Researcher: A binder to a protein surface has to cover greasy patches while giving the polar groups beside them partners as good as the water they lose. We face that problem on the Holliday junction branch migration protein RuvA from Alistipes, possibly one domain of it.

The target sequence is: MYEYISGPVAEVAPAYAVIDAGGVGYYLHISLETFSAIEHTETARLYVHYVVREDAQLLYGFATKTERELFRHLISVSGVGGNTARMILSTYSPRELQGIITSGNAVLLKNVKGLGLKTAQKIIVELSGKLMAPGADDG

The starting minibinder, 63 residues long, is: SLAENEAREQRLLRLGREYGDEKDPEVRRIFLEALSSALAGAPEARKELEAELAARAARGEPQ

Here is the predicted structure of the unmutated complex.
Amino acid sequence: MYEYISGPVAEVAPAYAVIDAGGVGYYLHISLETFSAIEHTETARLYVHYVVREDAQLLYGFATKTERELFRHLISVSGVGGNTARMILSTYSPRELQGIITSGNAVLLKNVKGLGLKTAQKIIVELSGKLMAPGADDG
Amino acid sequence: SLAENEAREQRLLRLGREYGDEKDPEVRRIFLEALSSALAGAPEARKELEAELAARAARGEPQ
């Protein structure tokens, strides 16, 4: 539904940002990678992944489309939810993560808090053929 | 590079000190877990951050 939300950064912290768009403050869950990108900006455009459940409505915000696509790939793996994917993207930059997955380095993936070796191996098996090589640009 | 790694470590330590008193406990938990993960390859920096946060808790900081 939402492709992006753009406007003044009303509030920013390492785990969330509030974007003021048309007088509506949108609370978006973000990674440390995204936080680093918008920490000192007065305005931002955050690309959105929107989750609607009976008991929750969640907006995940990303500074780049590349990060959002990695997020979407990660949550497609059984056992990887939004919080785990955000944790992975907070531990490694998009470029680092793509390299870790394509090189099959499950040990580096296991550094992520709460990520077990079996899930790390599943991420690598399921995603190593789906990610573009490092340096691919589809913004 | 060694310079990039040190800069990243110092940035992460700054974030922990600056935002470690987040009053919303769920946001604080997610944030601190993300910092701990990001510092997994820098165990001395992680230990320093954890000691700082423990010292704040012991002092009853008004966070």

Modeller: Every structure and binding outcome here is a computational prediction, not an experimental measurement.

Researcher: What does p.Glu22Leu/p.Glu33Asp/p.Ala42Gln do to that binder?

Modeller: The start has no reliable placement, so the old residues have no assignable contacts. The variant ranks better and becomes the working design. Leu22, in a loop, grazes target Pro14. In the second helix, Asp33 lies against target Met87 and forms a salt bridge with Lys113, while Gln42 has no steady partner. No single substitution can take the credit.

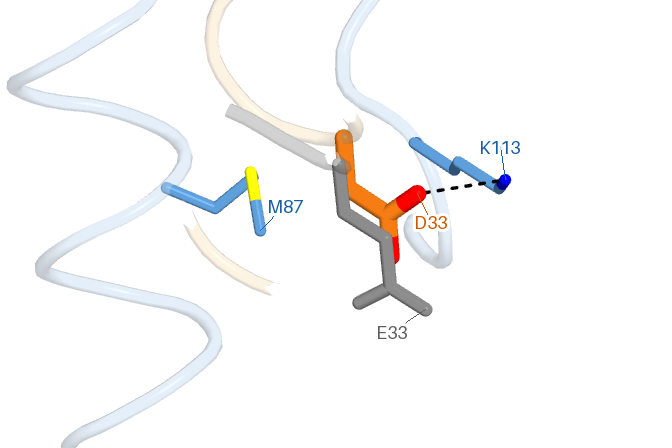
Close-up of p.Glu33Asp with target Met87 and Lys113; throughout the close-ups, old side chains are gray, new ones orange and target residues blue. Here and below, any dashes link polar atoms that lie close in one sampled model; the discussion ignores those that don't recur across predictions.

Researcher: And p.Leu12Met/p.Arg14Tyr/p.Leu35Pro?

Modeller: Both leucines brush target Leu32, and Arg14, in the first helix, pairs with target Glu39. This is a large predicted loss, with no dependable pose left. Removing the salt bridge or putting proline into the second helix could each explain it.

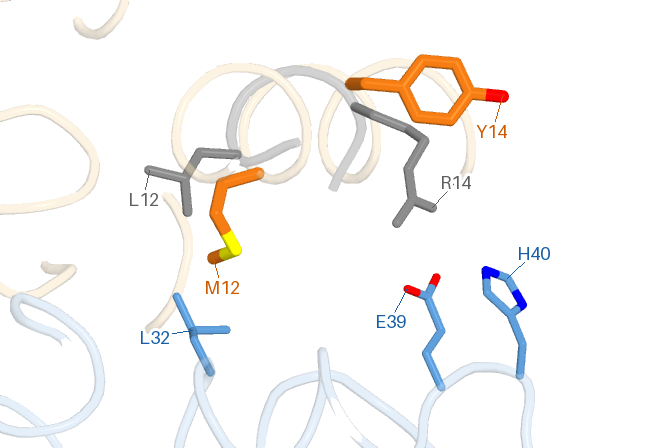
p.Arg14Tyr and p.Leu12Met overlaid on the earlier pose, with target Leu32, Glu39 and His40.

Researcher: What about p.Val27Phe?

Modeller: Val27, in the second helix, rests against target Tyr16. The calculation strongly disfavors the substitution and cannot place the binder with confidence. The ring probably needs more room than this spot offers.

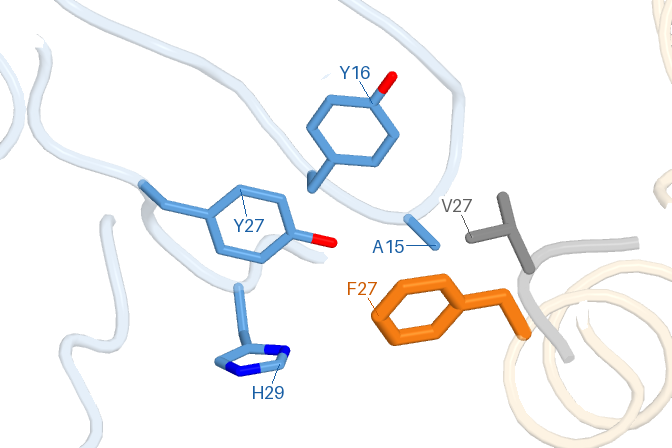
p.Val27Phe with target Ala15, Tyr16, Tyr27 and His29.

Researcher: How does p.Leu12Lys/p.Tyr19Phe/p.Ala38Phe fare?

Modeller: Leu12 grazes target Leu32, Tyr19 packs against Pro14 and Phe35, and Ala38 lightly touches Ser90 and Thr91. Computed binding goes down sharply, and the pose becomes uncertain. Crowding at 38, a new charge at 12 or the missing hydroxyl at 19 might be responsible.

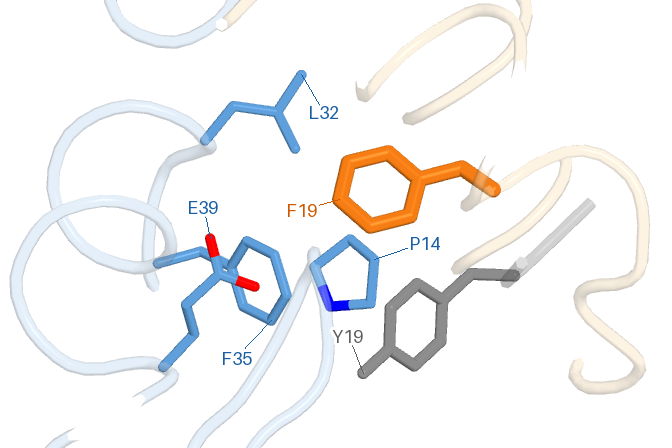
p.Tyr19Phe with target Pro14, Leu32, Phe35 and Glu39.

Researcher: And p.Phe31Tyr?

Modeller: Phe31, in the second helix, covers target Pro14 and Leu32. The design ranks far worse and lacks a trustworthy placement. Both partners are nonpolar, so the added hydroxyl may be crowded or buried without a hydrogen bond.

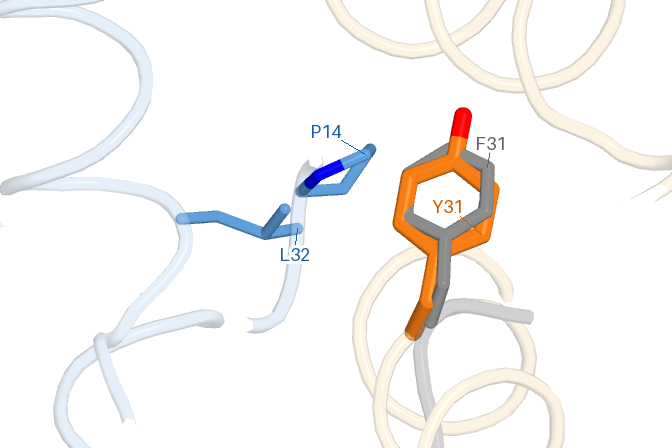
p.Phe31Tyr with target Pro14 and Leu32.

Researcher: What happens with p.Ala7Glu?

Modeller: Ala7, in the first helix, makes no lasting target contact. The ranking hardly moves, so the working design stands. Glutamate finds no partner either and presumably faces solvent.

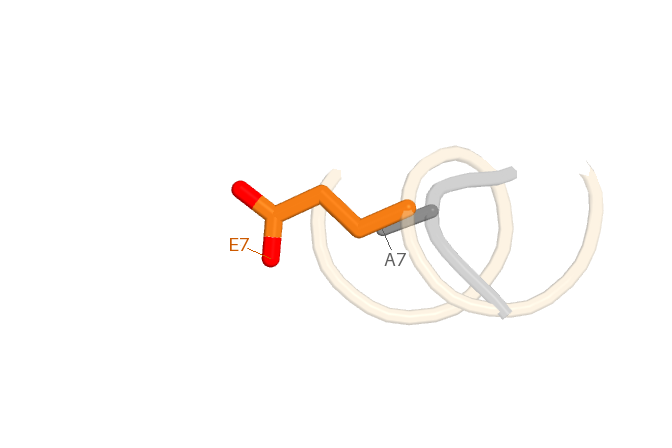
p.Ala7Glu, with no target residue near enough to draw.

Researcher: Take p.Arg11Met/p.Leu15Met/p.Ala45Ile.

Modeller: In the first helix, Arg11 skims target Ser36 and Leu15 lies on Phe35; Ala45, in the second, has no steady contact. The set is favored by the calculation and is carried forward. Met11 now packs against Ser36, and Met15 spans Phe35 and Ser36, while Ile45 has no stable partner in this model. Flexible, nonpolar methionines may fit this target helix more closely, though their contribution is not isolated.

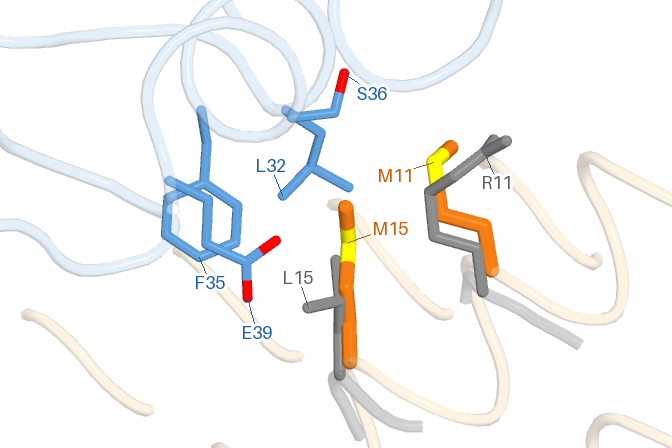
p.Leu15Met and p.Arg11Met with target Leu32, Phe35, Ser36 and Glu39.

Researcher: What of p.Glu4Ala/p.Ala7Glu/p.Glu44Leu?

Modeller: None of the old residues holds a steady target contact. The combination is predicted to impair binding severely. The new residues make no lasting contacts either, although binder Ile30 gains packing against target Arg86. The contacts do not explain this result.

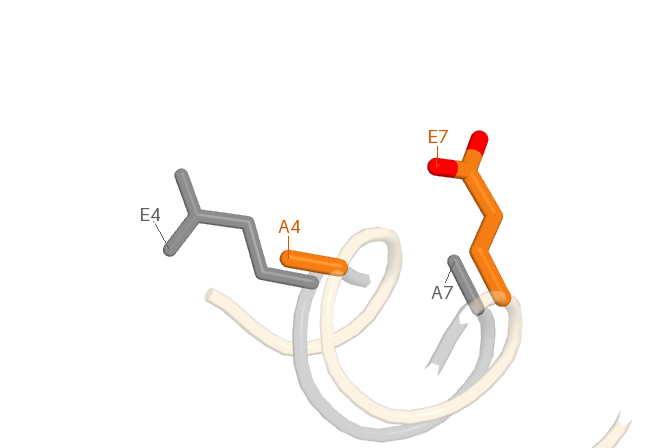
p.Glu4Ala and p.Ala7Glu, with no target residue within drawing range.

Researcher: And p.Pro43Val?

Modeller: Pro43 sits in the second helix without a regular target partner. The result is a predicted gain, and Val43 joins the working design. Valine has no partner either, but binder Glu4 gains a salt bridge to target Arg95, Arg8 packs against Tyr92, and Leu22 settles onto Pro14. Binder Ala40 loses its packing on target Asn111. Replacing proline restores a backbone NH, which may let the helix adjust and reseat the binder.

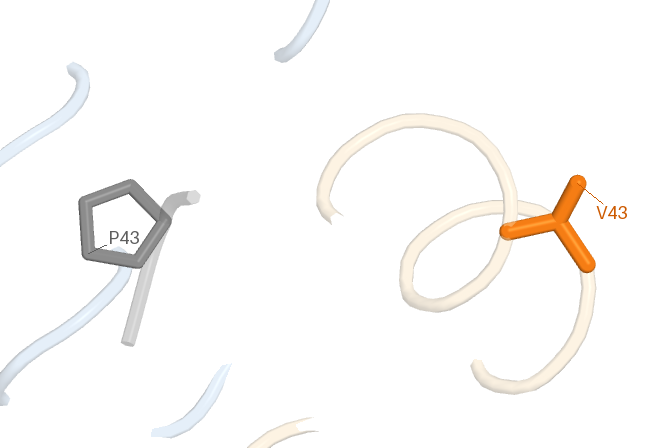
p.Pro43Val, with the old binder overlaid on the new pose and no target residue close enough to show.

Researcher: How about p.Arg8Lys/p.Leu22Val/p.Phe31Leu?

Modeller: Arg8, in the first helix, hydrogen-bonds to the backbone of target Ser90 and Thr91 and lies against Tyr92. Leu22 contacts Pro14, and Phe31 contacts Pro14 and Leu32. This design ranks worse. Lys8 keeps the Thr91 bond and pairs with Glu96, but gives up Ser90 and Tyr92. Val22 loses Pro14, Leu31 loses Leu32, and binder Ala38 no longer packs against Thr91. The smaller side chains probably cover the site less fully.

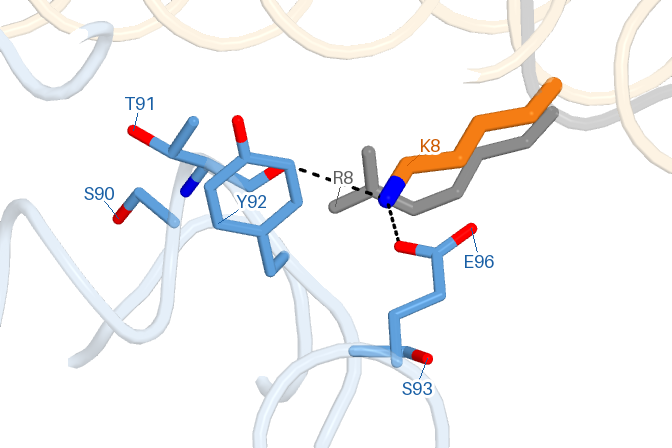
p.Arg8Lys with target Ser90, Thr91, Tyr92, Ser93 and Glu96.

Researcher: And p.Arg8Tyr/p.Ile30Asp/p.Phe31Met?

Modeller: Arg8 and Phe31 have the contacts just described, and Ile30 rests on target Ala15. The calculation heavily disfavors the set and finds no convincing pose. Lost backbone hydrogen bonds, a carboxylate beside Ala15 and removal of the ring at 31 are all plausible causes.

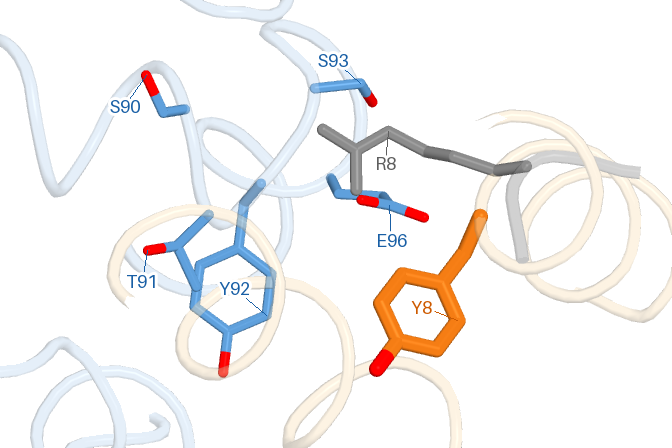
p.Arg8Tyr overlaid on the earlier pose, with target Ser90 through Ser93 and Glu96.

Researcher: What does p.Arg8Tyr do alone?

Modeller: It replaces the arginine that engages target Ser90, Thr91 and Tyr92. Computed binding falls steeply, again without a reliable placement, so this substitution is enough by itself. A rigid phenol probably cannot copy the way a flexible, charged arginine donates hydrogen bonds to backbone carbonyls.

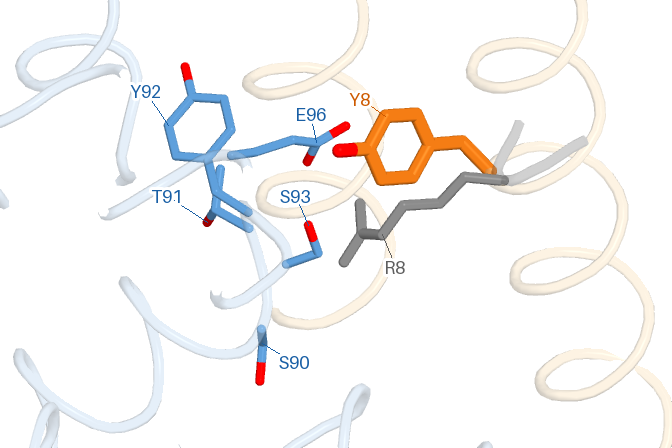
p.Arg8Tyr alone, superimposed on the earlier pose beside target Ser90 through Ser93 and Glu96.

Researcher: And p.Glu48Arg?

Modeller: Glu48, in the second helix, hydrogen-bonds to target Asn105 and packs against Leu108. Predicted binding is about the same, and Glu48 stays. Arginine keeps the packing without the hydrogen bond, suggesting that the side chain's carbon stretch matters more than its charge.

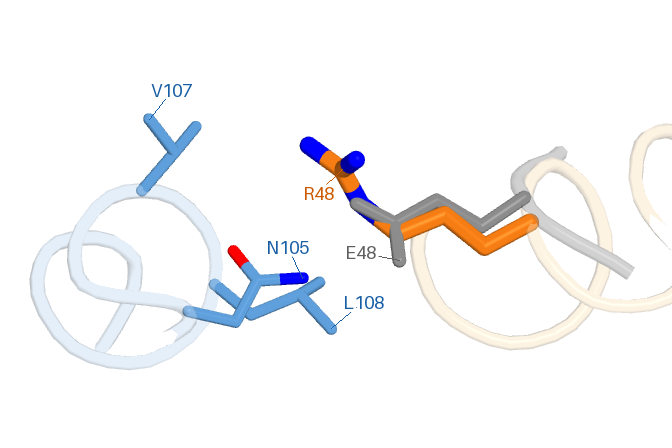
p.Glu48Arg with target Asn105, Val107 and Leu108.

Researcher: What about p.Glu44Leu by itself?

Modeller: In the current working design, Glu44 lies against target Leu108. The substitution is predicted to improve binding and is kept. Leu44 packs against both Leu108 and Asn111, and binder Ser37 gains a backbone hydrogen bond to Asn111. A nonpolar side chain likely suits Leu108 better than a carboxylate does. The same substitution was part of a set that ranked far worse, but with other substitutions and before Val43.

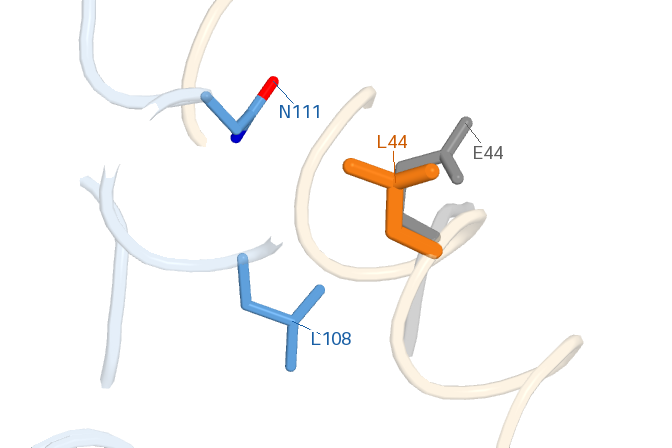
p.Glu44Leu with target Leu108 and Asn111.

Researcher: How does p.Asp33Ala compare?

Modeller: Asp33 packs against target Lys113 and forms a salt bridge with it. The ranking is essentially unchanged, and aspartate remains. Alanine only grazes Met87 and Lys113, so the bridge seems to add little, perhaps because water competes for both charges.

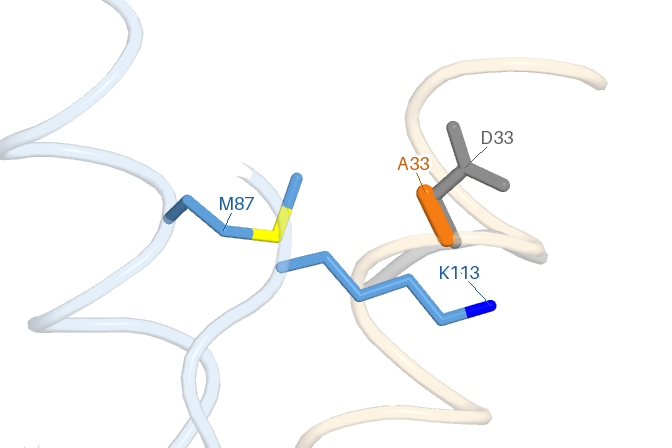
p.Asp33Ala with target Met87 and Lys113.

Researcher: And p.Arg8Tyr with Leu44 in place?

Modeller: Arg8 now pairs with target Glu96, besides engaging Ser90, Thr91 and Tyr92. Tyrosine brings a large predicted loss and leaves the pose unresolved. The added packing at 44 apparently cannot make up for the arginine's polar network.

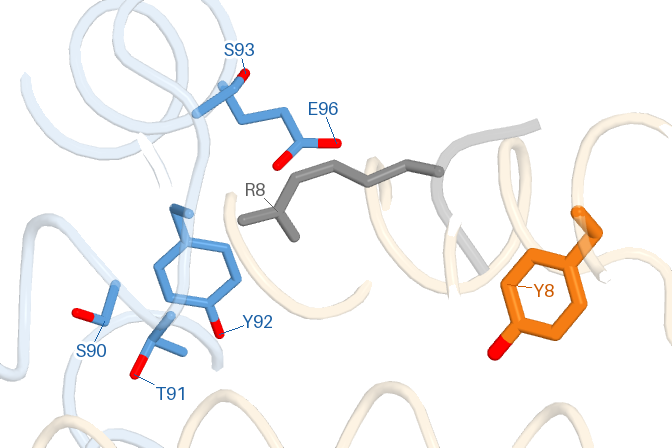
p.Arg8Tyr laid onto the earlier pose, with target Ser90 through Ser93 and Glu96.

Researcher: What does p.Ser37Gln do?

Modeller: Ser37, in the second helix, nestles against target Thr91 and hydrogen-bonds to it, with further bonds involving backbone atoms to Asn111 and Lys113. The design ranks far worse. Gln37 keeps those further bonds and packs against Met87, Val112 and Lys113, but loses Thr91. Binder Asp33, Ala34 and Ile45 also lose their packing on Lys113, Met87 and Leu108, respectively. The longer side chain probably wedges the helix away from the target.

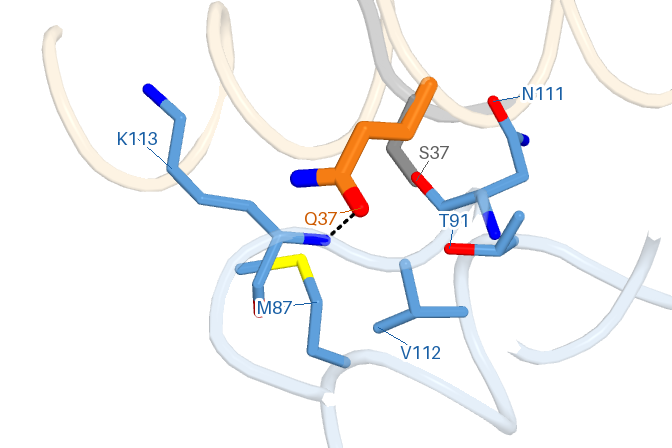
p.Ser37Gln with target Met87, Thr91, Asn111, Val112 and Lys113.

Researcher: And p.Asp33Glu?

Modeller: Asp33 is the salt-bridge partner of target Lys113. The calculation shows no real preference, so the working design is retained. Glutamate only brushes Met87 and Lys113; as with alanine, losing the bridge appears to cost little.

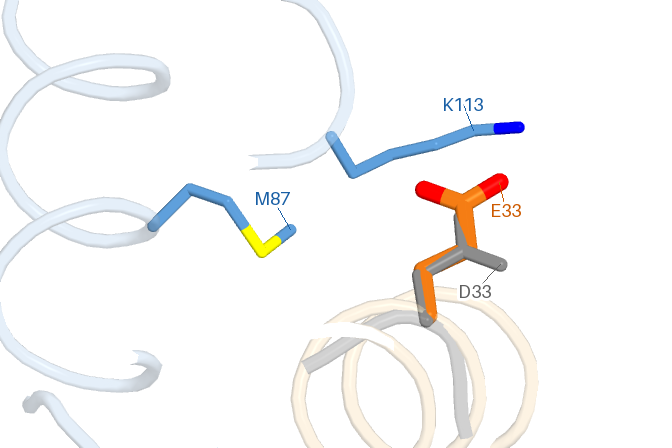
p.Asp33Glu with target Met87 and Lys113.

Researcher: What about p.Gln42Arg?

Modeller: Gln42 hydrogen-bonds to target Glu96 in the working design. Computed binding stays roughly level, and glutamine is kept. Arg42 pairs with Glu96 and bonds to the Thr91 backbone, but binder Arg8 lets go of Ser90, Thr91 and Tyr92 and forms a salt bridge with target Glu33. One arginine seems to take over from the other without net benefit.

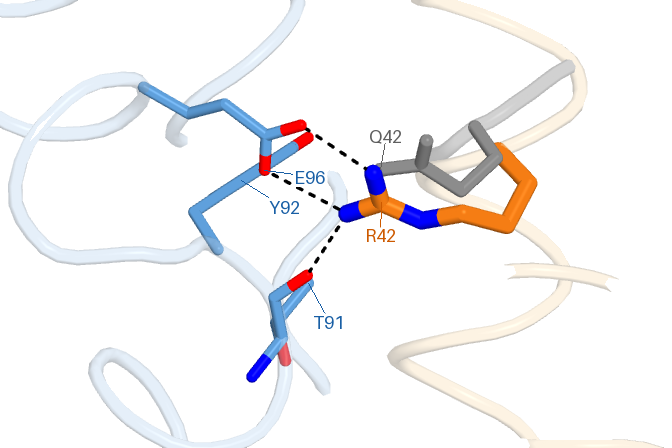
p.Gln42Arg with target Thr91, Tyr92 and Glu96.

Researcher: Which design is best overall?

Modeller: The one carrying p.Arg11Met/p.Leu15Met/p.Glu22Leu/p.Glu33Asp/p.Ala42Gln/p.Pro43Val/p.Glu44Leu/p.Ala45Ile. It ranks far better than the start and has a confidently predicted interface.

Its sequence is: SLAENEAREQMLLRMGREYGDLKDPEVRRIFLDALSSALAGQVLIRKELEAELAARAARGEPQ

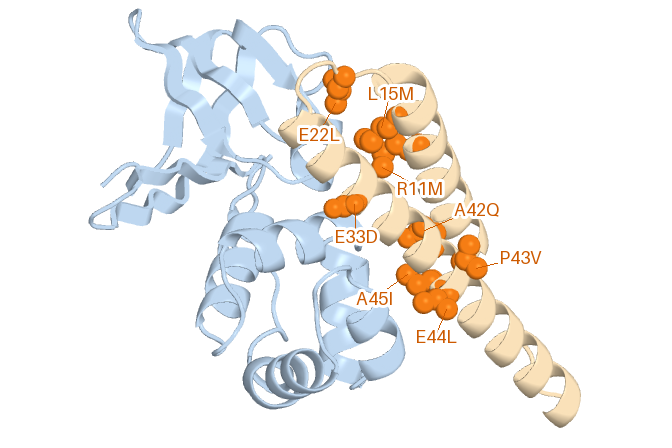
The whole final complex, with the target pale blue, the binder pale orange and side chains that differ from the start as orange spheres.

Researcher: What does this target want from a binder?

Modeller: The predictions favor nonpolar cover over two regions. In one, binder Met15, Tyr19, Leu22 and Phe31 cover target Pro14, Leu32 and Phe35, with Met11 on Ser36, Ile30 on Ala15 and a compact Val27 on Tyr16. In the other, Leu44 and Ile45 meet Leu108, with Ile45 also reaching Tyr92 and Glu96.

Between them, the predictions favor arginine at binder position 8 for the target's Ser90 and Thr91 backbone and Glu96, and a small serine at 37 against Thr91. Binder Glu4 and Arg14 add salt bridges to target Arg95 and Glu39, though neither is varied alone. Positions 7, 33, 42 and 48 tolerate the alternatives tried, and valine is preferred to proline at 43. The calculation argues against tyrosine at 8 or 31, and against extra bulk such as phenylalanine at 27 or glutamine at 37.